Researcher: A phenylalanine sits on a helix at this site, with an aspartate two turns along. The target is an antitoxin Xre/MbcA/ParS-like toxin-binding domain-containing protein, and the binder is a nanobody.

Target sequence: MTRPDPISTSPLAKQAFDIIQHLDKLVGPAEAQMWMLRGNELLGGDNPVAAIKDRRLPDVRKAVRAVAMEKGLFAEPFLPPSQRK

Starting nanobody: QVQLVESGGGLVQAGGSLRLSCVVSGSISGRFTAGWYRQAPGKQRELVAAINSASKTGYVDSVKGRFTISKDNAKKTVYLQMNSLKPEDTADYFCNLLNFGSGNFGVWGQGTQVTVSS

Modeller: Those are the target's Phe17 and Asp24. All structures and outcomes here come from computer predictions assessed at the interface, not from measurement. Nanobody numbering is sequential, and each round mutates the parent, the best design so far.

Researcher: Round one makes Arg31Lys and Thr33Arg in CDR1. What changes?

Modeller: Arg31 lies against the target's Phe17, and Thr33 against its Gln33. Predicted affinity rises, and this becomes the parent. Lys31 makes no lasting contact, but Arg33 forms a salt bridge with the target's Asp24, touches Ile20, and hydrogen-bonds to Gln33 and the Pro29 backbone. Arginine's reach and charge probably explain the gain, though the mutations come together.

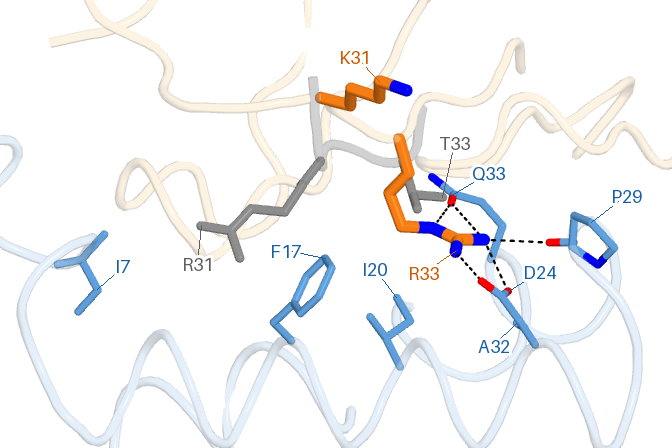
Thr33Arg and Arg31Lys near the target's Phe17, Asp24 and Gln33, with old side chains gray, new ones orange and target residues blue. Only one of the repeated predictions is pictured each time, with dashes for its possible hydrogen bonds; the description keeps to bonds found in a majority of the models.

Researcher: What about Phe105Ser, in CDR3?

Modeller: Phe105 contacts the target's Ile7 and Lys53, and its backbone hydrogen-bonds to Lys53. The variant scores far below the parent and is dropped. It has no reliable placement, so the lost nonpolar surface is only a plausible cause.

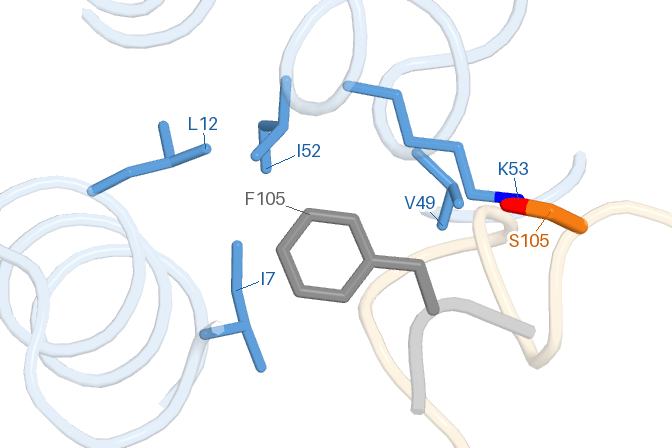
Phe105Ser laid onto the parent's pose, near the target's Ile7, Val49 and Lys53.

Researcher: And Gly101Phe, in the same loop?

Modeller: Gly101 offers just a backbone hydrogen bond to the target's Ser8. The mutant is expected to be a stronger binder and takes over as parent. Its ring rests on the target's Ala13, Lys14 and Phe17. Covering that largely nonpolar helix face apparently outweighs the loss of backbone hydrogen bonds here and at the nanobody's Tyr37 and Phe105.

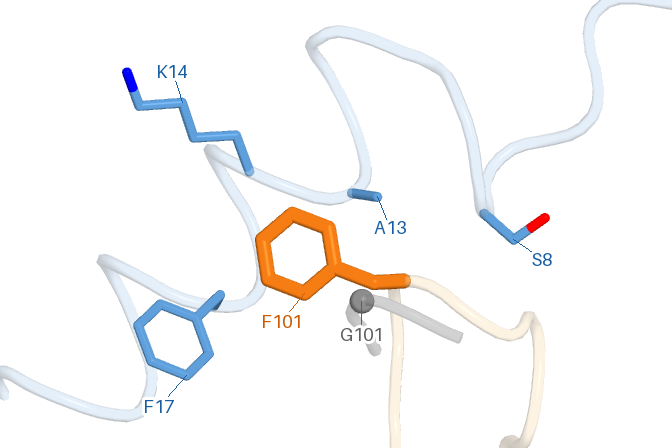
Gly101Phe beside the target's Ser8, Ala13, Lys14 and Phe17.

Researcher: Round four pairs Ala50Leu in CDR2 with Leu98Met in CDR3.

Modeller: Ala50 sits against the target's Pro29 and Gln33, and Leu98 against its Met36 and Val49. Predicted affinity falls sharply, so the parent stays. No dependable pose emerges. Leucine may crowd a space that suits alanine, or methionine may fit less snugly than leucine.

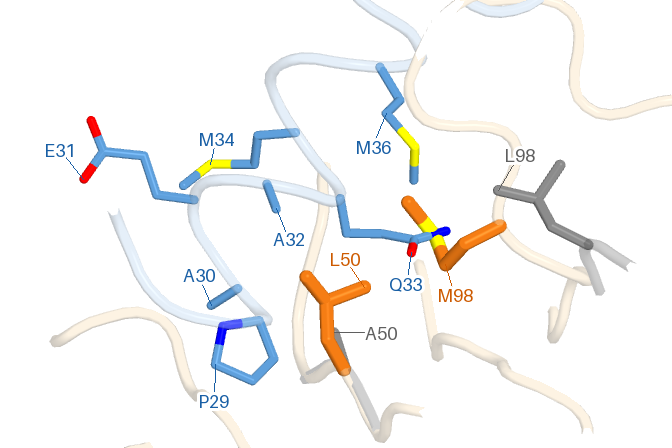
Ala50Leu and Leu98Met laid onto the parent's pose, near the target's Pro29, Gln33 and Met36.

Researcher: How do Arg33Tyr and Ser102Glu fare?

Modeller: Arg33 holds its salt bridge and hydrogen bonds, while Ser102 in CDR3 only grazes the target's Ser8. The pair is inferior by the score and is set aside. Tyr33 meets the target's Phe17 and Ile20 and hydrogen-bonds to Asp24, while Glu102 finds no stable partner. A neutral ring may be a poor substitute for arginine's charge and several donors.

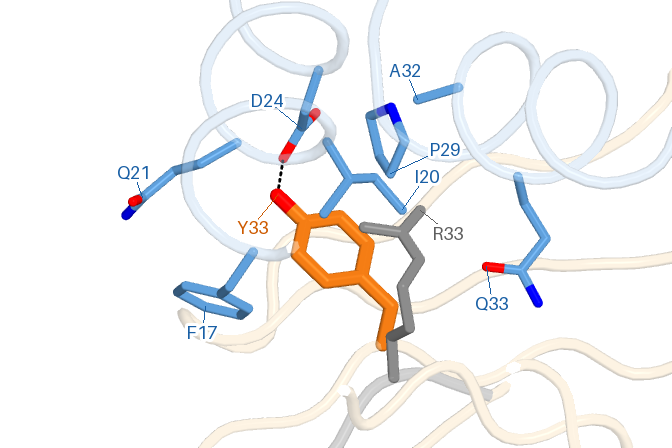
Arg33Tyr among the target's Phe17, Ile20 and Asp24.

Researcher: What happens with Arg33Thr and Phe101Ala?

Modeller: Arg33 pairs with the target's Asp24, and Phe101 covers its Ala13, Lys14 and Phe17. Predicted affinity is much lower, and neither mutation is kept. The complex cannot be modelled with confidence. Removing a polar anchor and a nonpolar one together is the likely cause, with their shares unknown.

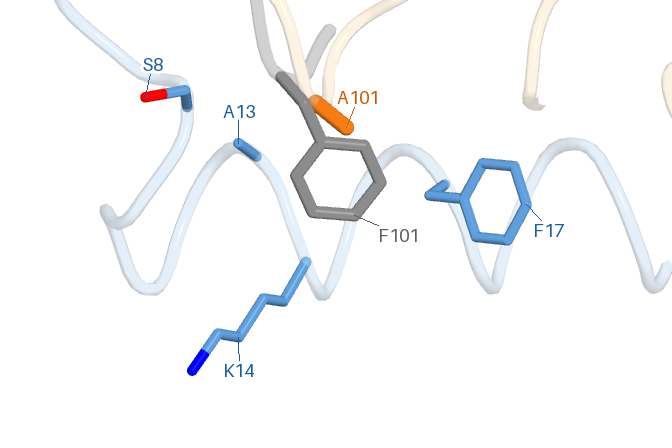
Phe101Ala facing the target's Ala13, Lys14 and Phe17.

Researcher: Round seven tries Phe100His in CDR3.

Modeller: Phe100 nestles among the target's Ala13, Ala16, Ile20 and Ile52. The mutant is expected to be a far weaker binder, so phenylalanine remains. The pose shifts, His100 merely brushes the target's Ile7 and Ser8, and the nanobody's Phe101 loses Lys14. A polar ring seems ill suited to a pocket lined with hydrocarbon.

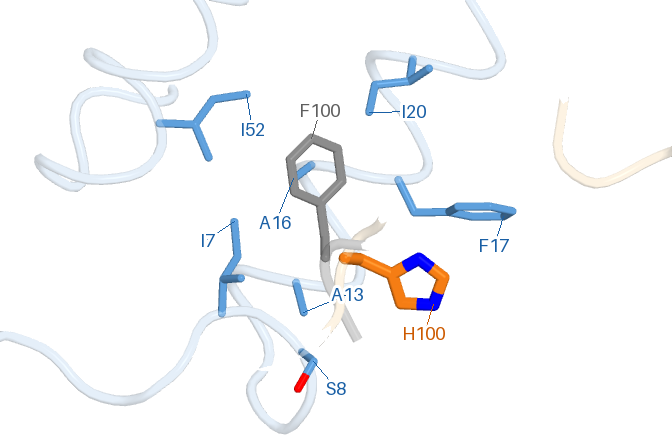
Phe100His with the target's Ile7, Ser8, Ala16, Ile20 and Ile52.

Researcher: And Ser102Gly with Phe105Ala?

Modeller: Ser102 skims the target's Ser8, and Phe105 leans on its Ile7, Val49 and Lys53. Predicted affinity is essentially unchanged, and the parent stands. Neither new residue holds a contact. The nanobody shifts, bringing its Ala50 against the target's Ala30 and its Val60 against Met34. Those contacts may compensate, so the ring at 105 is not always indispensable.

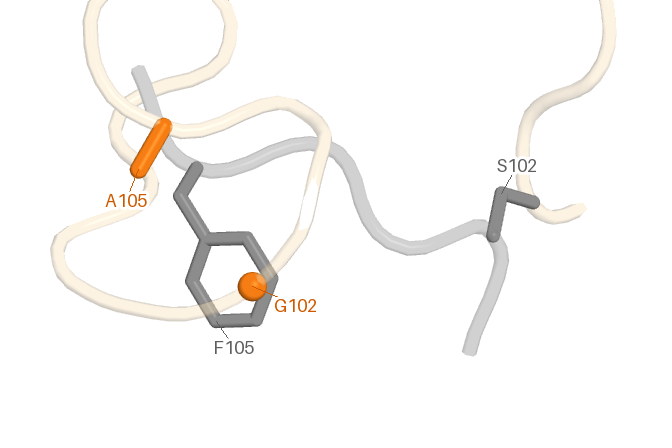
Phe105Ala and Ser102Gly, with the old binder laid onto the new pose and no target residue close enough to draw.

Researcher: What does Phe100Trp do?

Modeller: It replaces the ring lying among the target's Ala13, Ala16, Ile20 and Ile52. The variant scores below the parent and goes no further. Trp100 keeps the last three, loses Ala13 and adds Met36 and Val49. The contacts alone don't explain the drop, though the larger ring may fit awkwardly.

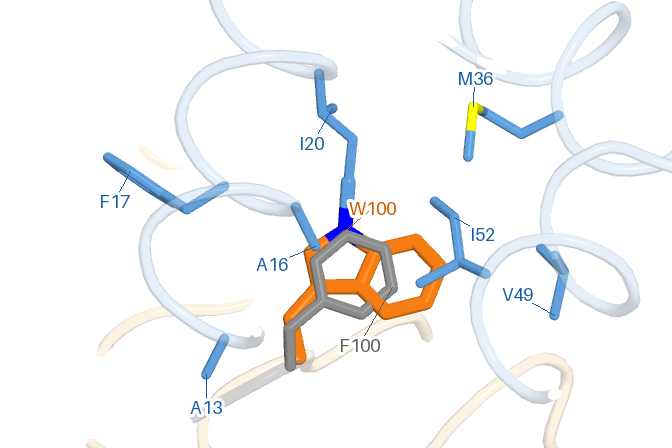
Phe100Trp among the target's Ala16, Ile20, Met36, Val49 and Ile52.

Researcher: Round ten changes two CDR3 glycines, with Gly103Asp and Gly106Val.

Modeller: Gly103 scarcely reaches the target's Ser8, and Gly106 has no regular partner. The pair is superior by the score and is carried forward. Asp103 hydrogen-bonds to Ser8, and Val106 settles against the target's Leu37 and Val49. Each side chain matches the chemistry opposite it, and replacing glycines may also steady the loop. Either mutation could carry the gain.

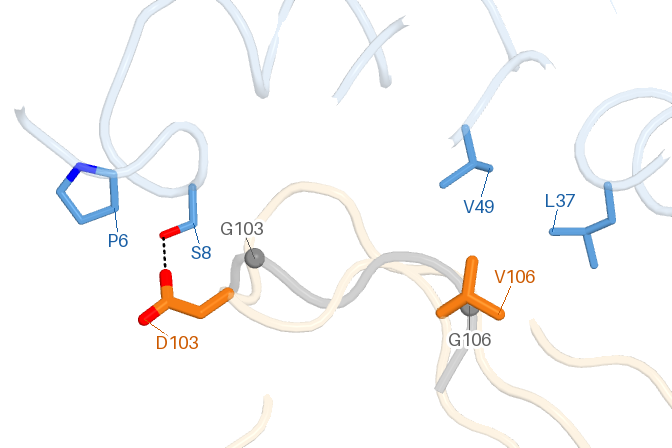
Gly103Asp and Gly106Val near the target's Ser8, Leu37 and Val49.

Researcher: What follows from Arg33Thr with Asp103Gly?

Modeller: Arg33 bonds to the target's Asp24, Pro29 and Gln33, and Asp103 to its Ser8. Predicted affinity falls, and the parent is retained. Thr33 touches only the target's Gln33, and Gly103 just brushes Asp5. The nanobody's Tyr37 gains a hydrogen bond to Gln33, apparently too little to replace the lost polar links.

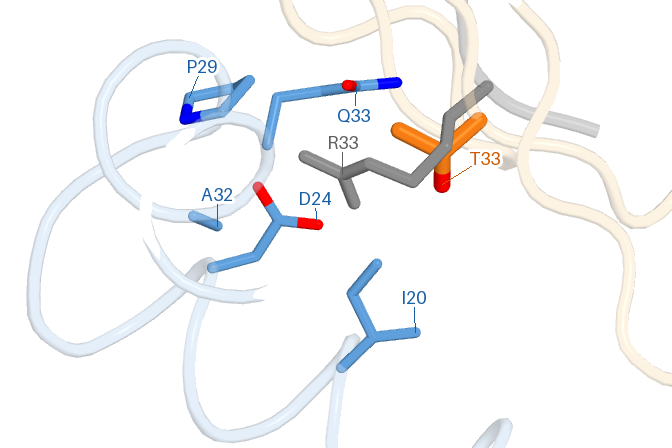
Arg33Thr near the target's Asp24, Pro29 and Gln33.

Researcher: And Arg33Ser with Phe105Ala?

Modeller: Arg33 has the same polar network, and Phe105 now contacts the target's Ile7, Val49, Ile52 and Lys53. This variant is far inferior by the score and is discarded. No trustworthy pose is found. Alanine at 105 is tolerated in round eight, which casts suspicion on losing arginine, but the parent and accompanying mutations differ.

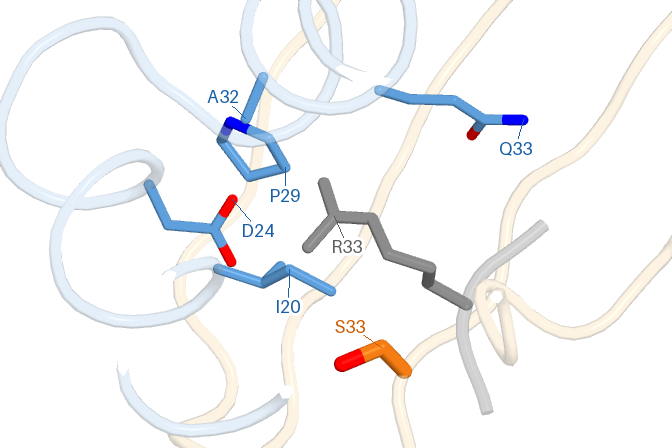
Arg33Ser near the target's Ile20, Asp24 and Gln33.

Researcher: Round thirteen combines Phe100Met and Phe101Tyr.

Modeller: In this parent, Phe100 touches the target's Ala16, Met36 and Ile52, and Phe101 its Ala13, Lys14 and Phe17. Predicted affinity drops steeply, so both phenylalanines stay. Met100 reaches only Ala16 and Ile20, Tyr101 just grazes Pro6 and Ala13, and the nanobody's Asp103 loses its bond to Ser8. A flexible chain, an added hydroxyl or both may unseat the loop.

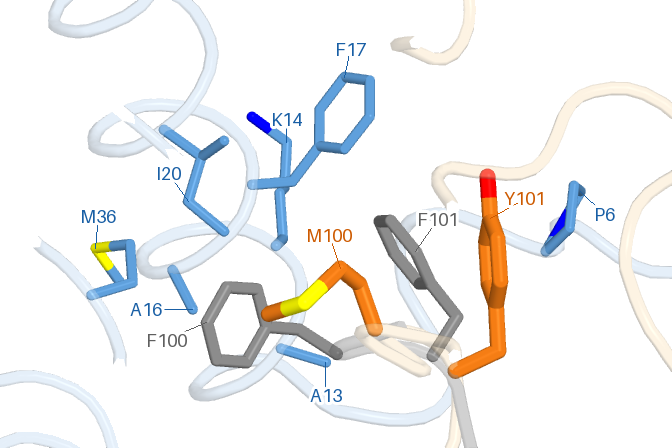
Phe100Met and Phe101Tyr near the target's Ala13, Ala16, Phe17 and Ile20.

Researcher: How does Phe105Ser behave in the current parent?

Modeller: The ring it removes lies against the target's Ile7, Val49, Ile52 and Lys53. The mutant is expected to be a weaker binder and is not adopted. Ser105 makes only glancing contact with Val49 and Lys53. The penalty is smaller than in round two, perhaps because Phe101, Asp103 and Val106 now help hold CDR3 in place.

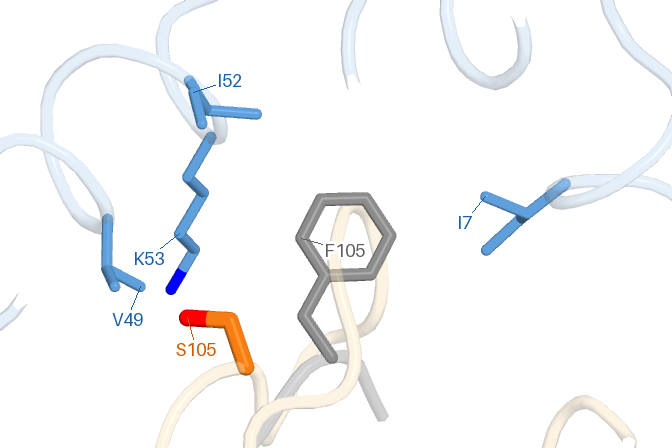
Phe105Ser beside the target's Ile7, Val49, Ile52 and Lys53.

Researcher: What about Lys31Tyr with Phe100Leu?

Modeller: Lys31 now rests on the target's Phe17, and Phe100 on its Ala16, Met36 and Ile52. The pair scores well below the parent, which stays. Tyr31 still meets Phe17, but Leu100 keeps only Ala16. Leucine probably underfills the pocket, although the tyrosine could also contribute.

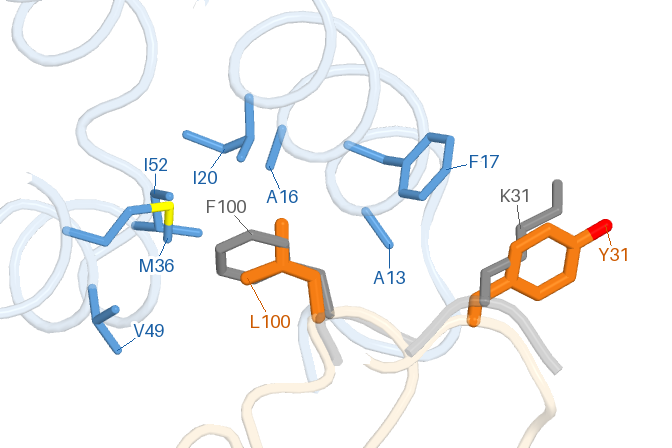
Phe100Leu and Lys31Tyr with the target's Ala16, Phe17, Met36 and Ile52.

Researcher: And Asn96Ser with Phe105Tyr, both in CDR3?

Modeller: Asn96 hydrogen-bonds to the target's Gln33, and Phe105 spans its Ile7, Val49, Ile52 and Lys53. Predicted affinity is lower, and the mutations are left behind. Ser96 holds no contact, Tyr105 loses both isoleucines, and the nanobody's Asp103 loses Ser8. Serine may be too short, and the hydroxyl on the ring may suit the nonpolar patch poorly.

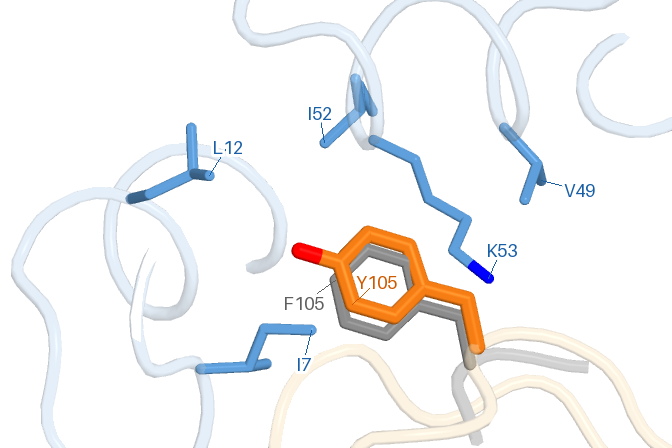
Phe105Tyr near the target's Ile7, Val49, Ile52 and Lys53.

Researcher: Which design is best overall?

Modeller: The one from round ten, carrying Arg31Lys, Thr33Arg, Gly101Phe, Gly103Asp and Gly106Val. It scores far above the start, with a confidently predicted interface.

Final nanobody: QVQLVESGGGLVQAGGSLRLSCVVSGSISGKFRAGWYRQAPGKQRELVAAINSASKTGYVDSVKGRFTISKDNAKKTVYLQMNSLKPEDTADYFCNLLNFFSDNFVVWGQGTQVTVSS

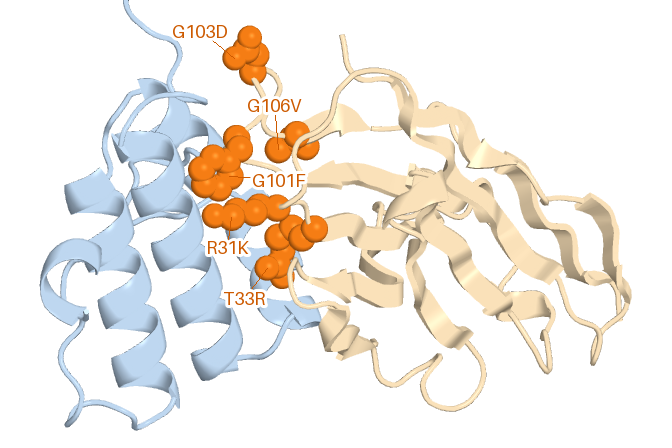
The final complex, with the target pale blue, the binder pale orange and side chains that differ from the start as orange spheres.

Researcher: What does this target want from a binder?

Modeller: The predictions favor a nonpolar CDR3 surface flanked by polar links. Phenylalanine at 100 fills the pocket by the target's Ala16, Met36 and Ile52, and another at 101 covers its Ala13, Lys14 and Phe17. A third at 105 suits the patch around its Ile7 and Val49, although one shifted pose manages without it.

They also favor arginine at 33, reaching the target's Asp24, Pro29 and Gln33. With less certainty about individual shares, they support Asp103 facing the target's Ser8, Val106 against its Leu37 and Val49, and Asn96 bonding to its Gln33.

They disfavor short or neutral residues at 33, serine at 105, and the pairing of Leu50 with Met98. Every variant that replaces Phe100 scores below its parent, so being aromatic or hydrophobic appears insufficient there without the matching shape.